# Editing a minibinder against a DUF2442 domain-containing protein

The target is a bacterial DUF2442 domain-containing protein.

Target sequence: MNYELVDAKYVKDFVVWVQFDDGVQGEIDLKPELYGPVFEPLLDPSQFRKFSIHPEFHTLVWESGADIAPEFLHEKAQSCGGIEENRRF

Starting binder: QVRVVFSEPIDPYRLSREVVLEILRRAFGEELERALRENRVYEGSARVILEDKDGREYVRDIRVEVEGRRAVVYFYDAETGEFLRARLLALR

Backbone model:
């Protein structure tokens, strides 16, 4: 992997802005991903906002143990500038 | 049980994408690949022994949930049953 997640900020609802050290950045709506036993509790907005960047893995992480891989975020950040919501990884 | 051997040190909290994908391939293999080709939801469980280059072993109970290209991998300590982490990643 030739990039790292370097910044993440809460925007609104379940949207996070992310930035990578290769210059890619964008706003990502994570709501469609918040299902299943570990991720569904993040549908509480007060819990969703409490993310950070893991200091060793550079993943988007919550204290509950939910963890999102940077390549997942990177792909979504790239695609949001073209066709909305779409379509593929 | 499935044994996965790596040529580098393994930290239970430093599992790279490549390591996670190898665990998935070795533990769930062709059933996972078939479910992906058939566009089906896949769920699986396995006990995995991770062995680093020094022969140190880490035993994990792994659960995986896959829908489309979205995968969530759950890691548990095999001795205590303690939940360690759930990683969301894309399978392509």
């Amino acid at each position: 992997m030739n990039y790292e997640l370097v910044d993440a900020k809460y925007v609104k609802d379940f949207v996070v802005w992310v930035q990578f050290d290769d210059g890619v950045q964008g706003e990502i709506d994570l709501k469609p991903e918040l299902y299943g036993p570990v991720f569904e509790p993040l549908l509480d907005p007060s819990q969703f906002r409490k993310f950070s960047i893991h200091p060793e893995f550079h993943t988007l992480v919550w204290e509950s143990g939910a963890d999102i891989a940077p390549e997942f975020l990177h792909e979504k950040a790239q695609s949001c500038g073209g066709i909305e919501e779409n379509r593929r990884f | 049980q499935v044994r996965v051997v790596f040529s580098e040190p393994i930290d239970p909290y430093r599992l790279s994408r490549e390591v996670v994908l190898e665990i998935l391939r070795r533990a769930f293999g062709e059933e996972l690949e078939r479910a992906l080709r058939e566009n089906r939801v896949y769920e699986g469980s396995a006990r995995v022994i991770l062995e680093d280059k020094d022969g140190r072993e880490y035993v994990r109970d792994i659960r995986v949930e896959v829908e489309g290209r979205r995968a969530v991998v759950y890691f548990y300590d095999a001795e205590t049953g303690e939940f360690l982490r759930a990683r969301l990643l894309a399978l392509r």

All structures and effects on binding here are a prediction model's estimates, presumably sensible but never measured.

## Tyr13 to Gln, Val72 to Ile

The first variant changes the binder's Tyr13 to Gln and Val72 to Ile, and it ranks level with the starting design. Position 13, in a loop, makes no lasting contact with the target either way. On strand 4, Ile72 rests against the target's Phe39 just as valine does, so its extra carbon finds no new partner. The starting design stays.

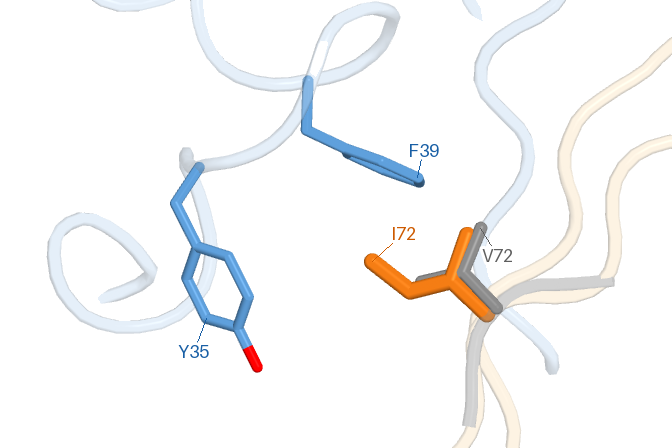
Val72 to Ile near the target's Tyr35 and Phe39, with the old side chain gray, the new one orange and target residues blue. Only one of the repeated predictions is pictured each time, with dashes for its possible hydrogen bonds; the text counts only contacts that most of the models share.

## Arg70 to Leu, Arg87 to His

With Arg70 changed to Leu and Arg87 to His, the binder is far less likely to bind, by the model, which cannot place it reliably. Arg70, on strand 4, normally forms a salt bridge with the target's Glu33 and hydrogen bonds to that residue's backbone and to Tyr35. Leucine's side chain can do none of this. Histidine, shorter than arginine and mostly neutral, is also a poor substitute in the salt bridge from strand 5 to the target's Asp67. Either loss could matter, and both edits are dropped.

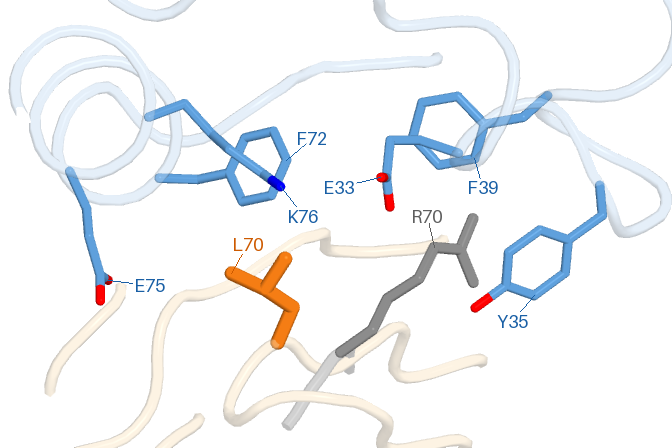
Arg70 to Leu, with target residues including Glu33, Tyr35 and Phe39.

## Tyr13 to Phe, Tyr74 to Leu, Leu88 to Phe

This variant combines Tyr13 to Phe, Tyr74 to Leu and Leu88 to Phe. It scores far below the starting design, with no dependable binding arrangement, and is discarded. Tyr74, on strand 4, ordinarily covers the target's Pro37 and Val38. Leu88, on strand 5, nestles among the target's Glu33, Phe39, Ile68 and Phe72. Removing one ring and adding another may upset this largely hydrophobic fit, though the edits cannot be separated.

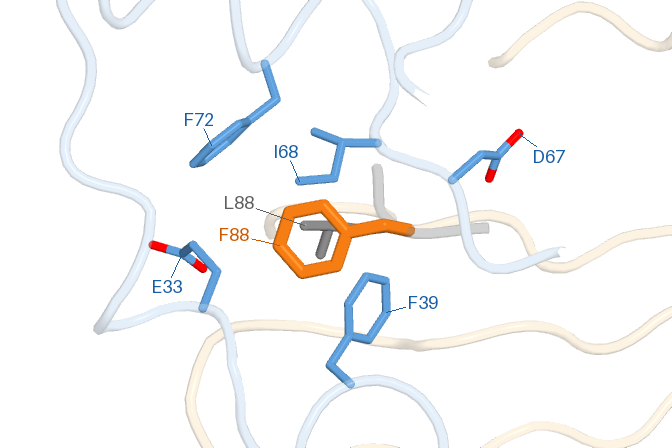
Leu88 to Phe among the target's Glu33, Phe39, Asp67, Ile68 and Phe72.

## Tyr13 to Phe, Phe75 to Gln

Pairing Tyr13 to Phe with Phe75 to Gln puts the binder ahead in the prediction. Phe13 just brushes the target's Phe57, where tyrosine had no steady contact. Position 75, on strand 4, stays clear of the interface, and the binder's Arg85 loses its salt bridge to the target's Asp67. These contacts do little to explain the gain. Both edits carry forward into the best design so far.

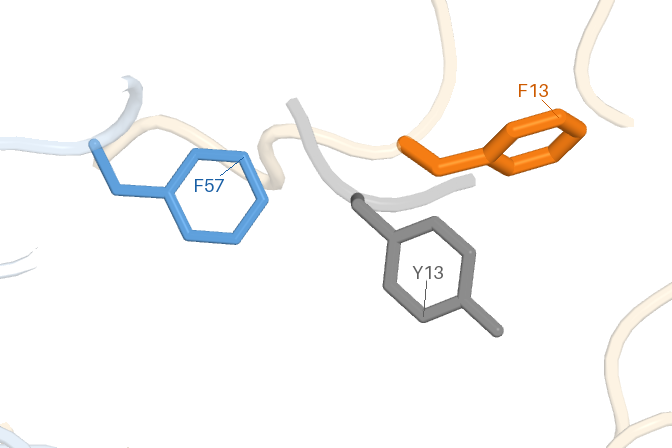
Tyr13 to Phe beside the target's Phe57.

## Pro12 to Ile, Glu67 to Asp, Phe83 to Leu

Changing Pro12 to Ile, Glu67 to Asp and Phe83 to Leu leaves the ranking about where it was. Loop position 12 remains out of contact. On strand 3, the binder's shorter Asp67 keeps the hydrogen bond to the target's Tyr35 and also leans against it, while Leu83, in a loop, takes over the contact with the target's Val38. The binder's Arg14 and Arg85 gain salt bridges to the target's Glu56 and Asp67, respectively, without evident benefit. Nothing is kept.

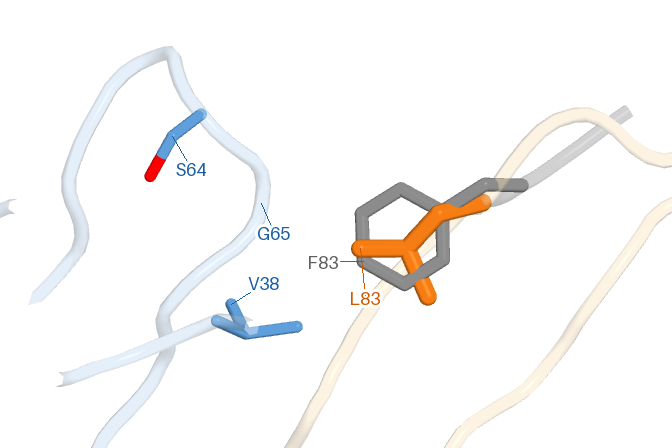
Phe83 to Leu near the target's Val38, Ser64 and Gly65.

## Glu65 to Met, Arg70 to Tyr, Phe83 to Tyr

Next come Glu65 to Met, Arg70 to Tyr and Phe83 to Tyr, which together rank far lower and leave the binder's placement uncertain. Glu65, on strand 3, only grazes the target's Pro37, and Tyr83 would retain the ring that meets Val38. The likeliest culprit is position 70, since tyrosine can hydrogen bond but has no positive charge for the target's Glu33. The variant is set aside.

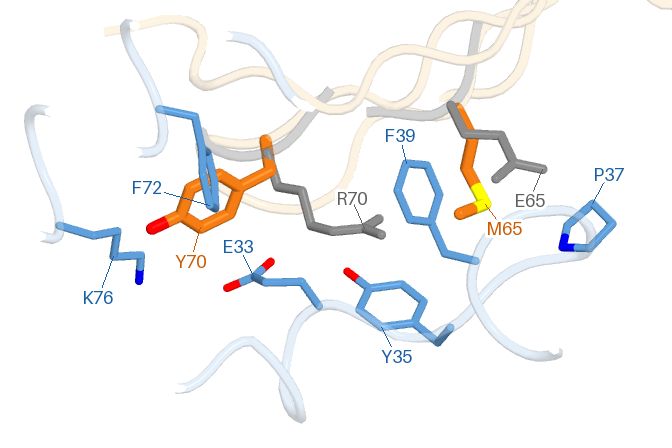
Arg70 to Tyr and Glu65 to Met, overlaid on the earlier design's pose, with target residues including Glu33, Tyr35 and Pro37.

## Val72 to Phe, Arg87 to Asn

The variant with Val72 to Phe and Arg87 to Asn comes out behind the best design so far. The binder's new Phe72 reaches the target's Tyr35 as well as Phe39, but neighboring Arg70 loses its hydrogen bond to the Glu33 backbone, perhaps nudged by the ring. Asn87 trades the salt bridge with the target's Asp67 for a hydrogen bond and no longer reaches Ala69. Neither edit is retained.

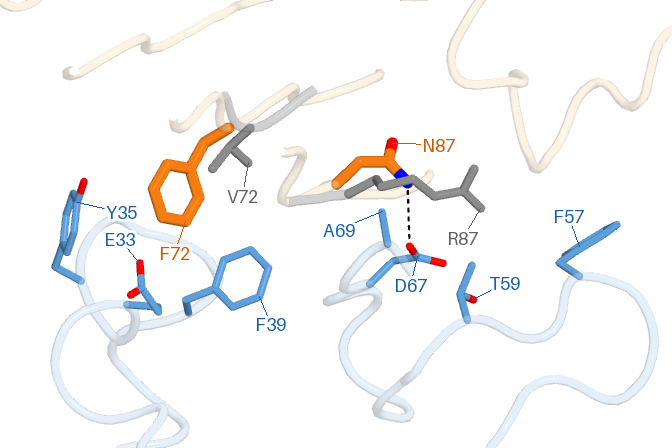
Arg87 to Asn and Val72 to Phe, with target residues including Tyr35, Phe39, Asp67 and Ala69.

## Arg70 to Lys, Phe83 to Leu

Here Arg70 goes to Lys and Phe83 to Leu, and the result is much less likely to bind, by the model. Lysine keeps the salt bridge to the target's Glu33 and a hydrogen bond to Tyr35, but loses the bonds to their backbones. The binder's Glu67 also lets go of Tyr35, and its Val72 parts from Phe39.

Leu83 still meets Val38 and was tolerated earlier, so suspicion falls on lysine. Arginine's broad, flat guanidinium group can serve several partners at once, and charge alone seems not to replace it. Both edits are dropped.

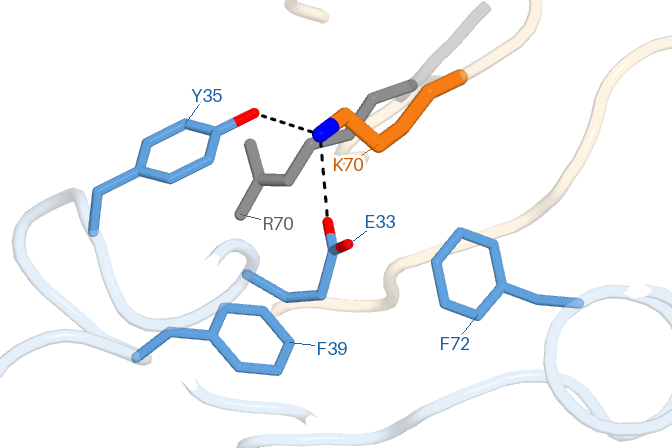
Arg70 to Lys with the target's Glu33, Tyr35, Phe39 and Phe72.

## Arg17 to Phe, Glu67 to Asn

Arg17 to Phe together with Glu67 to Asn scores about even with the best design so far. From helix 1, Phe17 lies against the target's Glu71 as arginine does, and Asn67 preserves the hydrogen bond to the target's Tyr35. Neither contact appears to need a charge on the binder's side. The edits are not adopted.

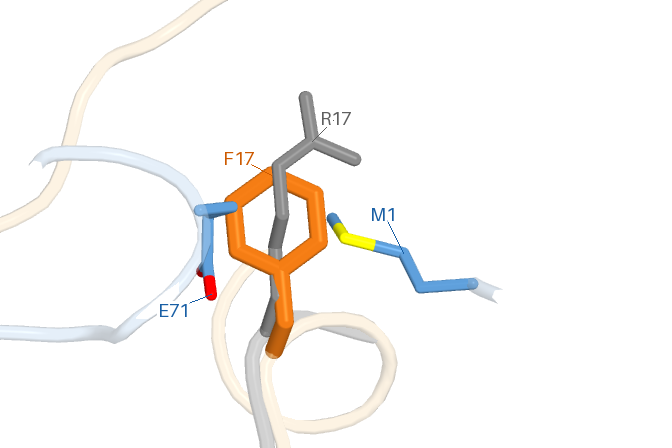
Arg17 to Phe near the target's Met1 and Glu71.

## Arg87 to Tyr, Ala90 to Arg

The ranking hardly moves when Arg87 changes to Tyr and Ala90 to Arg, both on strand 5. Tyrosine gives up the salt bridge but still spans the target's Asp67 and Ala69. Arg90 turns alanine's faint contacts into firmer contact with the target's Phe72 and a salt bridge with Glu75, while coming close to the like-charged Lys76. Gains and losses may cancel, and the best design so far stands.

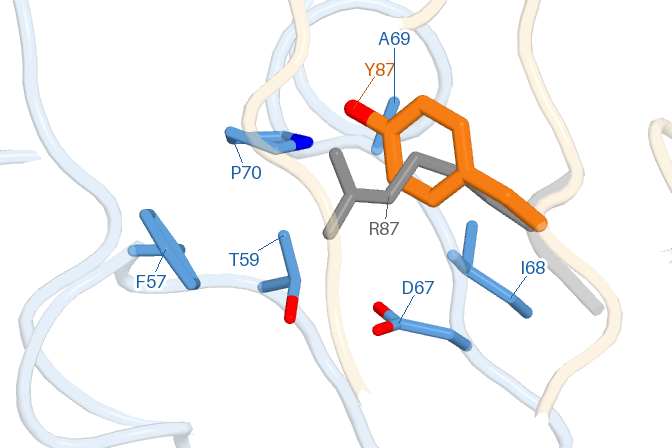
Arg87 to Tyr, with target residues including Asp67, Ile68 and Ala69.

## Arg14 to Met, Arg70 to Lys, Leu88 to Phe

A variant carrying Arg14 to Met, Arg70 to Lys and Leu88 to Phe ranks lower. Met14, in a loop, adds the target's His54 to the existing contact with Phe57. Phe88 keeps all of leucine's partners, including the backbone hydrogen bonds to the target's Asp67 and Ala69, so a ring can fit there. Lys70, however, holds only the Glu33 salt bridge, and the binder's Glu67 again loses Tyr35. That thinner network plausibly explains the decline, and the edits are discarded.

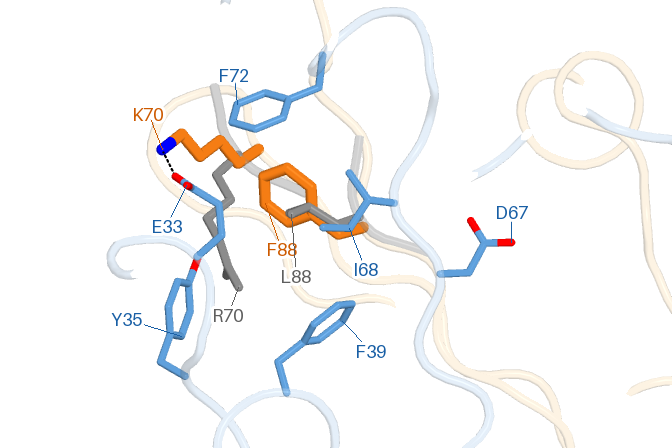
Leu88 to Phe and Arg70 to Lys, with target residues including Glu33, Tyr35, Phe39 and Ile68.

## Glu67 to Tyr, Ala86 to Ser

Switching Glu67 to Tyr and Ala86 to Ser leaves the binder far behind in the prediction, with no trustworthy position on the target. Ala86, on strand 5, sets its methyl against the target's Val38 while its backbone hydrogen bonds to Gly65 and Asp67, pairing strand with strand. A polar hydroxyl may sit badly there, or Tyr67 may be too bulky beside the target's Tyr35. Neither edit goes forward.

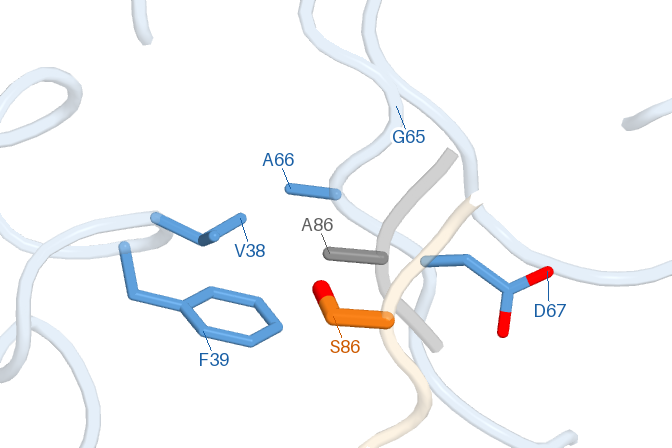
Ala86 to Ser with the target's Val38, Phe39, Gly65, Ala66 and Asp67.

## Glu67 to Phe, Ala86 to Met

At the same positions, Glu67 to Phe and Ala86 to Met score far below the best design so far, and the model cannot settle on a complex. Phenylalanine's side chain cannot hydrogen bond to the target's Tyr35, and methionine may be too long to let the strands meet. Both variants put a ring at 67 while replacing Ala86, so the cause stays ambiguous. This pair is dropped too.

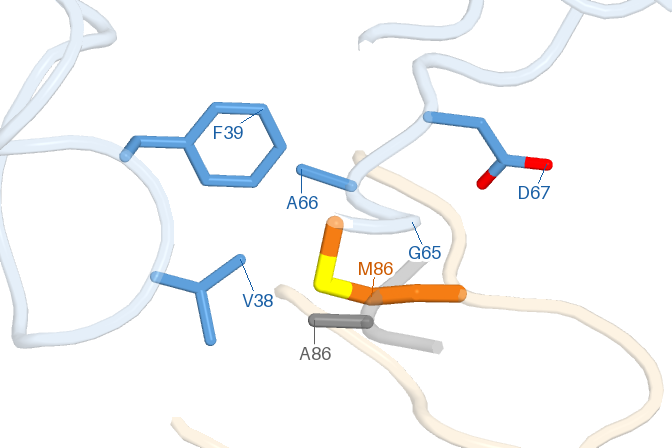
Ala86 to Met near the target's Val38, Phe39, Gly65, Ala66 and Asp67.

## Arg85 to His, Arg87 to Gly

With Arg85 to His and Arg87 to Gly, the binder is less likely to bind, by the model. His85 hydrogen bonds to the target's Asp67 in place of arginine's contact with Phe57. Gly87 loses both the Asp67 salt bridge and the contact with Ala69, and the binder's Leu88 slips away from Glu33. Glycine's flexibility may also loosen strand 5. Both arginines stay.

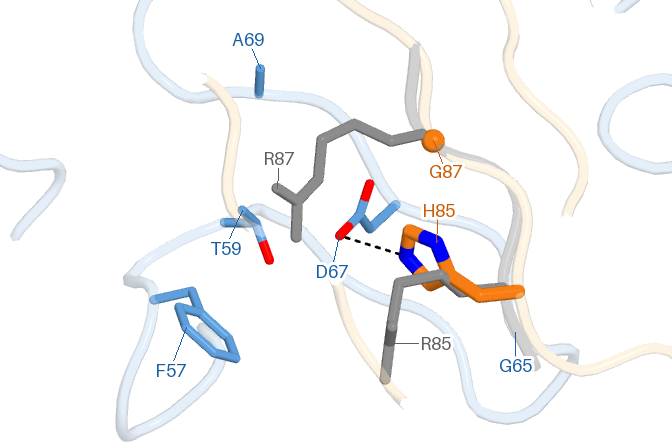
Arg87 to Gly and Arg85 to His, with target residues including Phe57, Asp67 and Ala69.

## Asp11 to Ser, Leu89 to Phe

Asp11 to Ser plus Leu89 to Phe ranks higher than the best design so far. Ser11, in a loop, lightly touches the target's Glu56 and Phe57, where aspartate had no steady contact. Removing a negative charge near Glu56 may help. On strand 5, Phe89 settles against the target's Ala69, which leucine only skims. Either could account for the gain, and both carry forward.

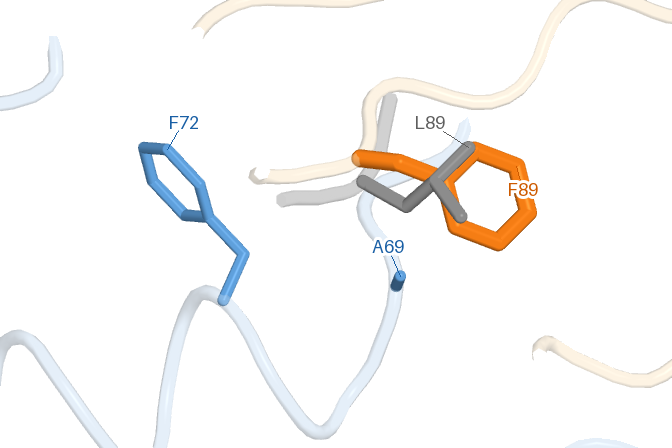
Leu89 to Phe beside the target's Ala69 and Phe72.

## Val20 to Leu, Val59 to Leu, Phe83 to Leu

The variant with Val20 to Leu, Val59 to Leu and Phe83 to Leu comes out ahead in the prediction. Position 20 on helix 1 and position 59 on strand 3 are off the interface, and Leu83 simply maintains the contact with the target's Val38. Some contacts even lapse, including that of the binder's Phe89 with Ala69. The interface does not explain this result, though better packing within the binder might. All three edits join the best design so far.

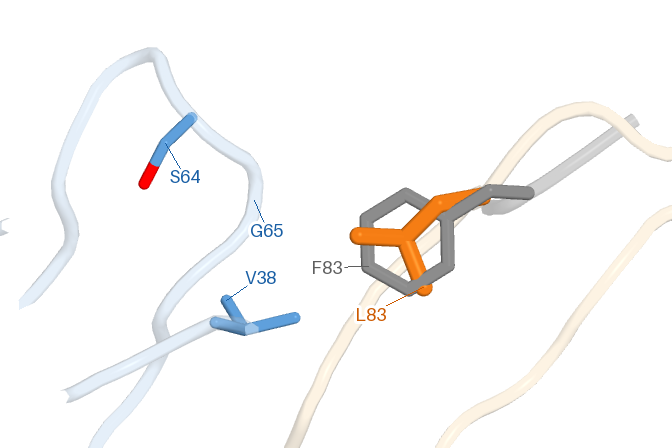
Phe83 to Leu with the target's Val38, Ser64 and Gly65.

## Ile10 to Gln, Glu67 to Gln

Turning both Ile10 and Glu67 to Gln gives a variant that scores below the best design so far. Gln67 still hydrogen bonds to the target's Tyr35, and loop position 10 has no steady contact before or after. Elsewhere, the binder's Arg69 loses its salt bridge with Glu75, and Arg85 leaves Phe57. Since neutral asparagine was tolerated at 67, losing Ile10 may have unsettled its loop, but that is a guess. The edits are not kept.

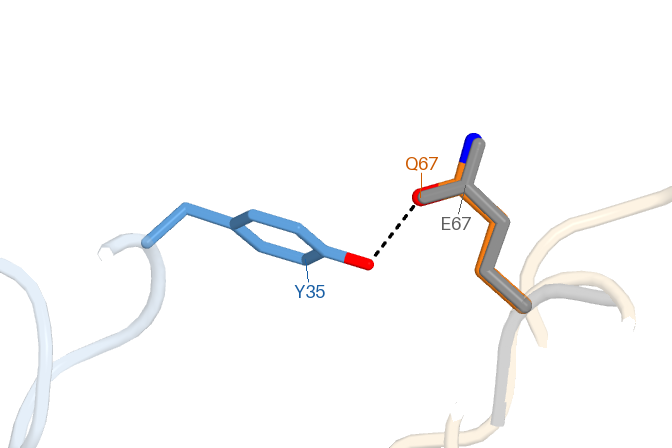
Glu67 to Gln beside the target's Tyr35.

## Val19 to Asn, Tyr58 to Ile, Arg69 to Asp

Val19 to Asn, Tyr58 to Ile and Arg69 to Asp together make little difference to the ranking. Position 19 on helix 1 and position 58 on strand 3 stay out of contact. Asp69, in a binder loop, gives up the salt bridge with the target's Glu75, which suggests that this pairing contributes little. The best design so far is unchanged.

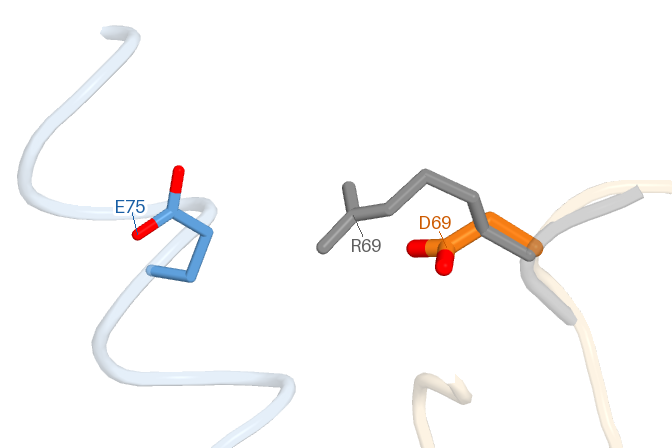
Arg69 to Asp near the target's Glu75.

## The final design

The best design overall carries Asp11 to Ser, Tyr13 to Phe, Val20 to Leu, Val59 to Leu, Phe75 to Gln, Phe83 to Leu and Leu89 to Phe. It ranks far above the start, and the model is confident in its interface.

Final binder: QVRVVFSEPISPFRLSREVLLEILRRAFGEELERALRENRVYEGSARVILEDKDGREYLRDIRVEVEGRRAVVYQYDAETGELLRARLFALR

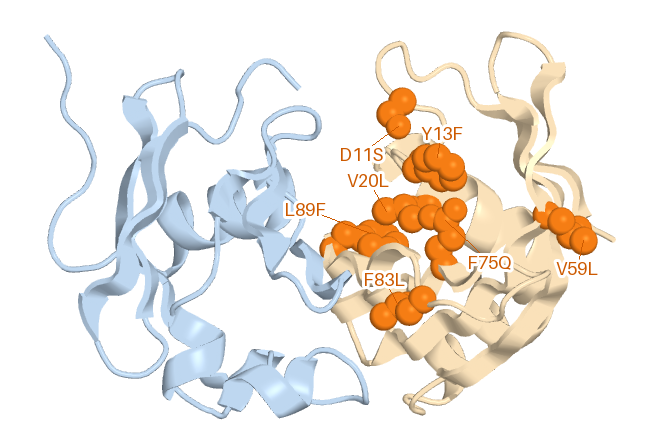
The final complex, with the target pale blue, the binder pale orange and side chains that differ from the start as orange spheres.

## What this target wants from a binder

The predictions favor a binder strand whose backbone pairs with the target's Gly65, Asp67 and Ala69. On that strand, they favor small, nonpolar Ala86 against Val38, and Leu88 among the target's Phe39, Ile68 and Phe72. Binder position 87 does best with a side chain that spans Asp67 and Ala69, such as arginine or possibly tyrosine.

The clearest preference is for the binder's Arg70, bonded to the target's Glu33 and Tyr35. Every variant replacing it ranks lower, even with lysine, although other edits always accompany the change. Nearby, binder position 67 suits a modest polar side chain that hydrogen bonds to Tyr35. The binder's Val72, Tyr74 and Leu83 cover the hydrophobic patch formed by Pro37, Val38 and Phe39, while Ser11, Arg14 and Arg85 meet Phe57.

The predictions argue against replacing Arg70, shrinking position 87, or pairing a ring at 67 with a larger residue at 86. Extra salt bridges at the rim bring no clear reward. The gains all come from variants that leave the central contacts largely intact and edit the margins or positions off the interface.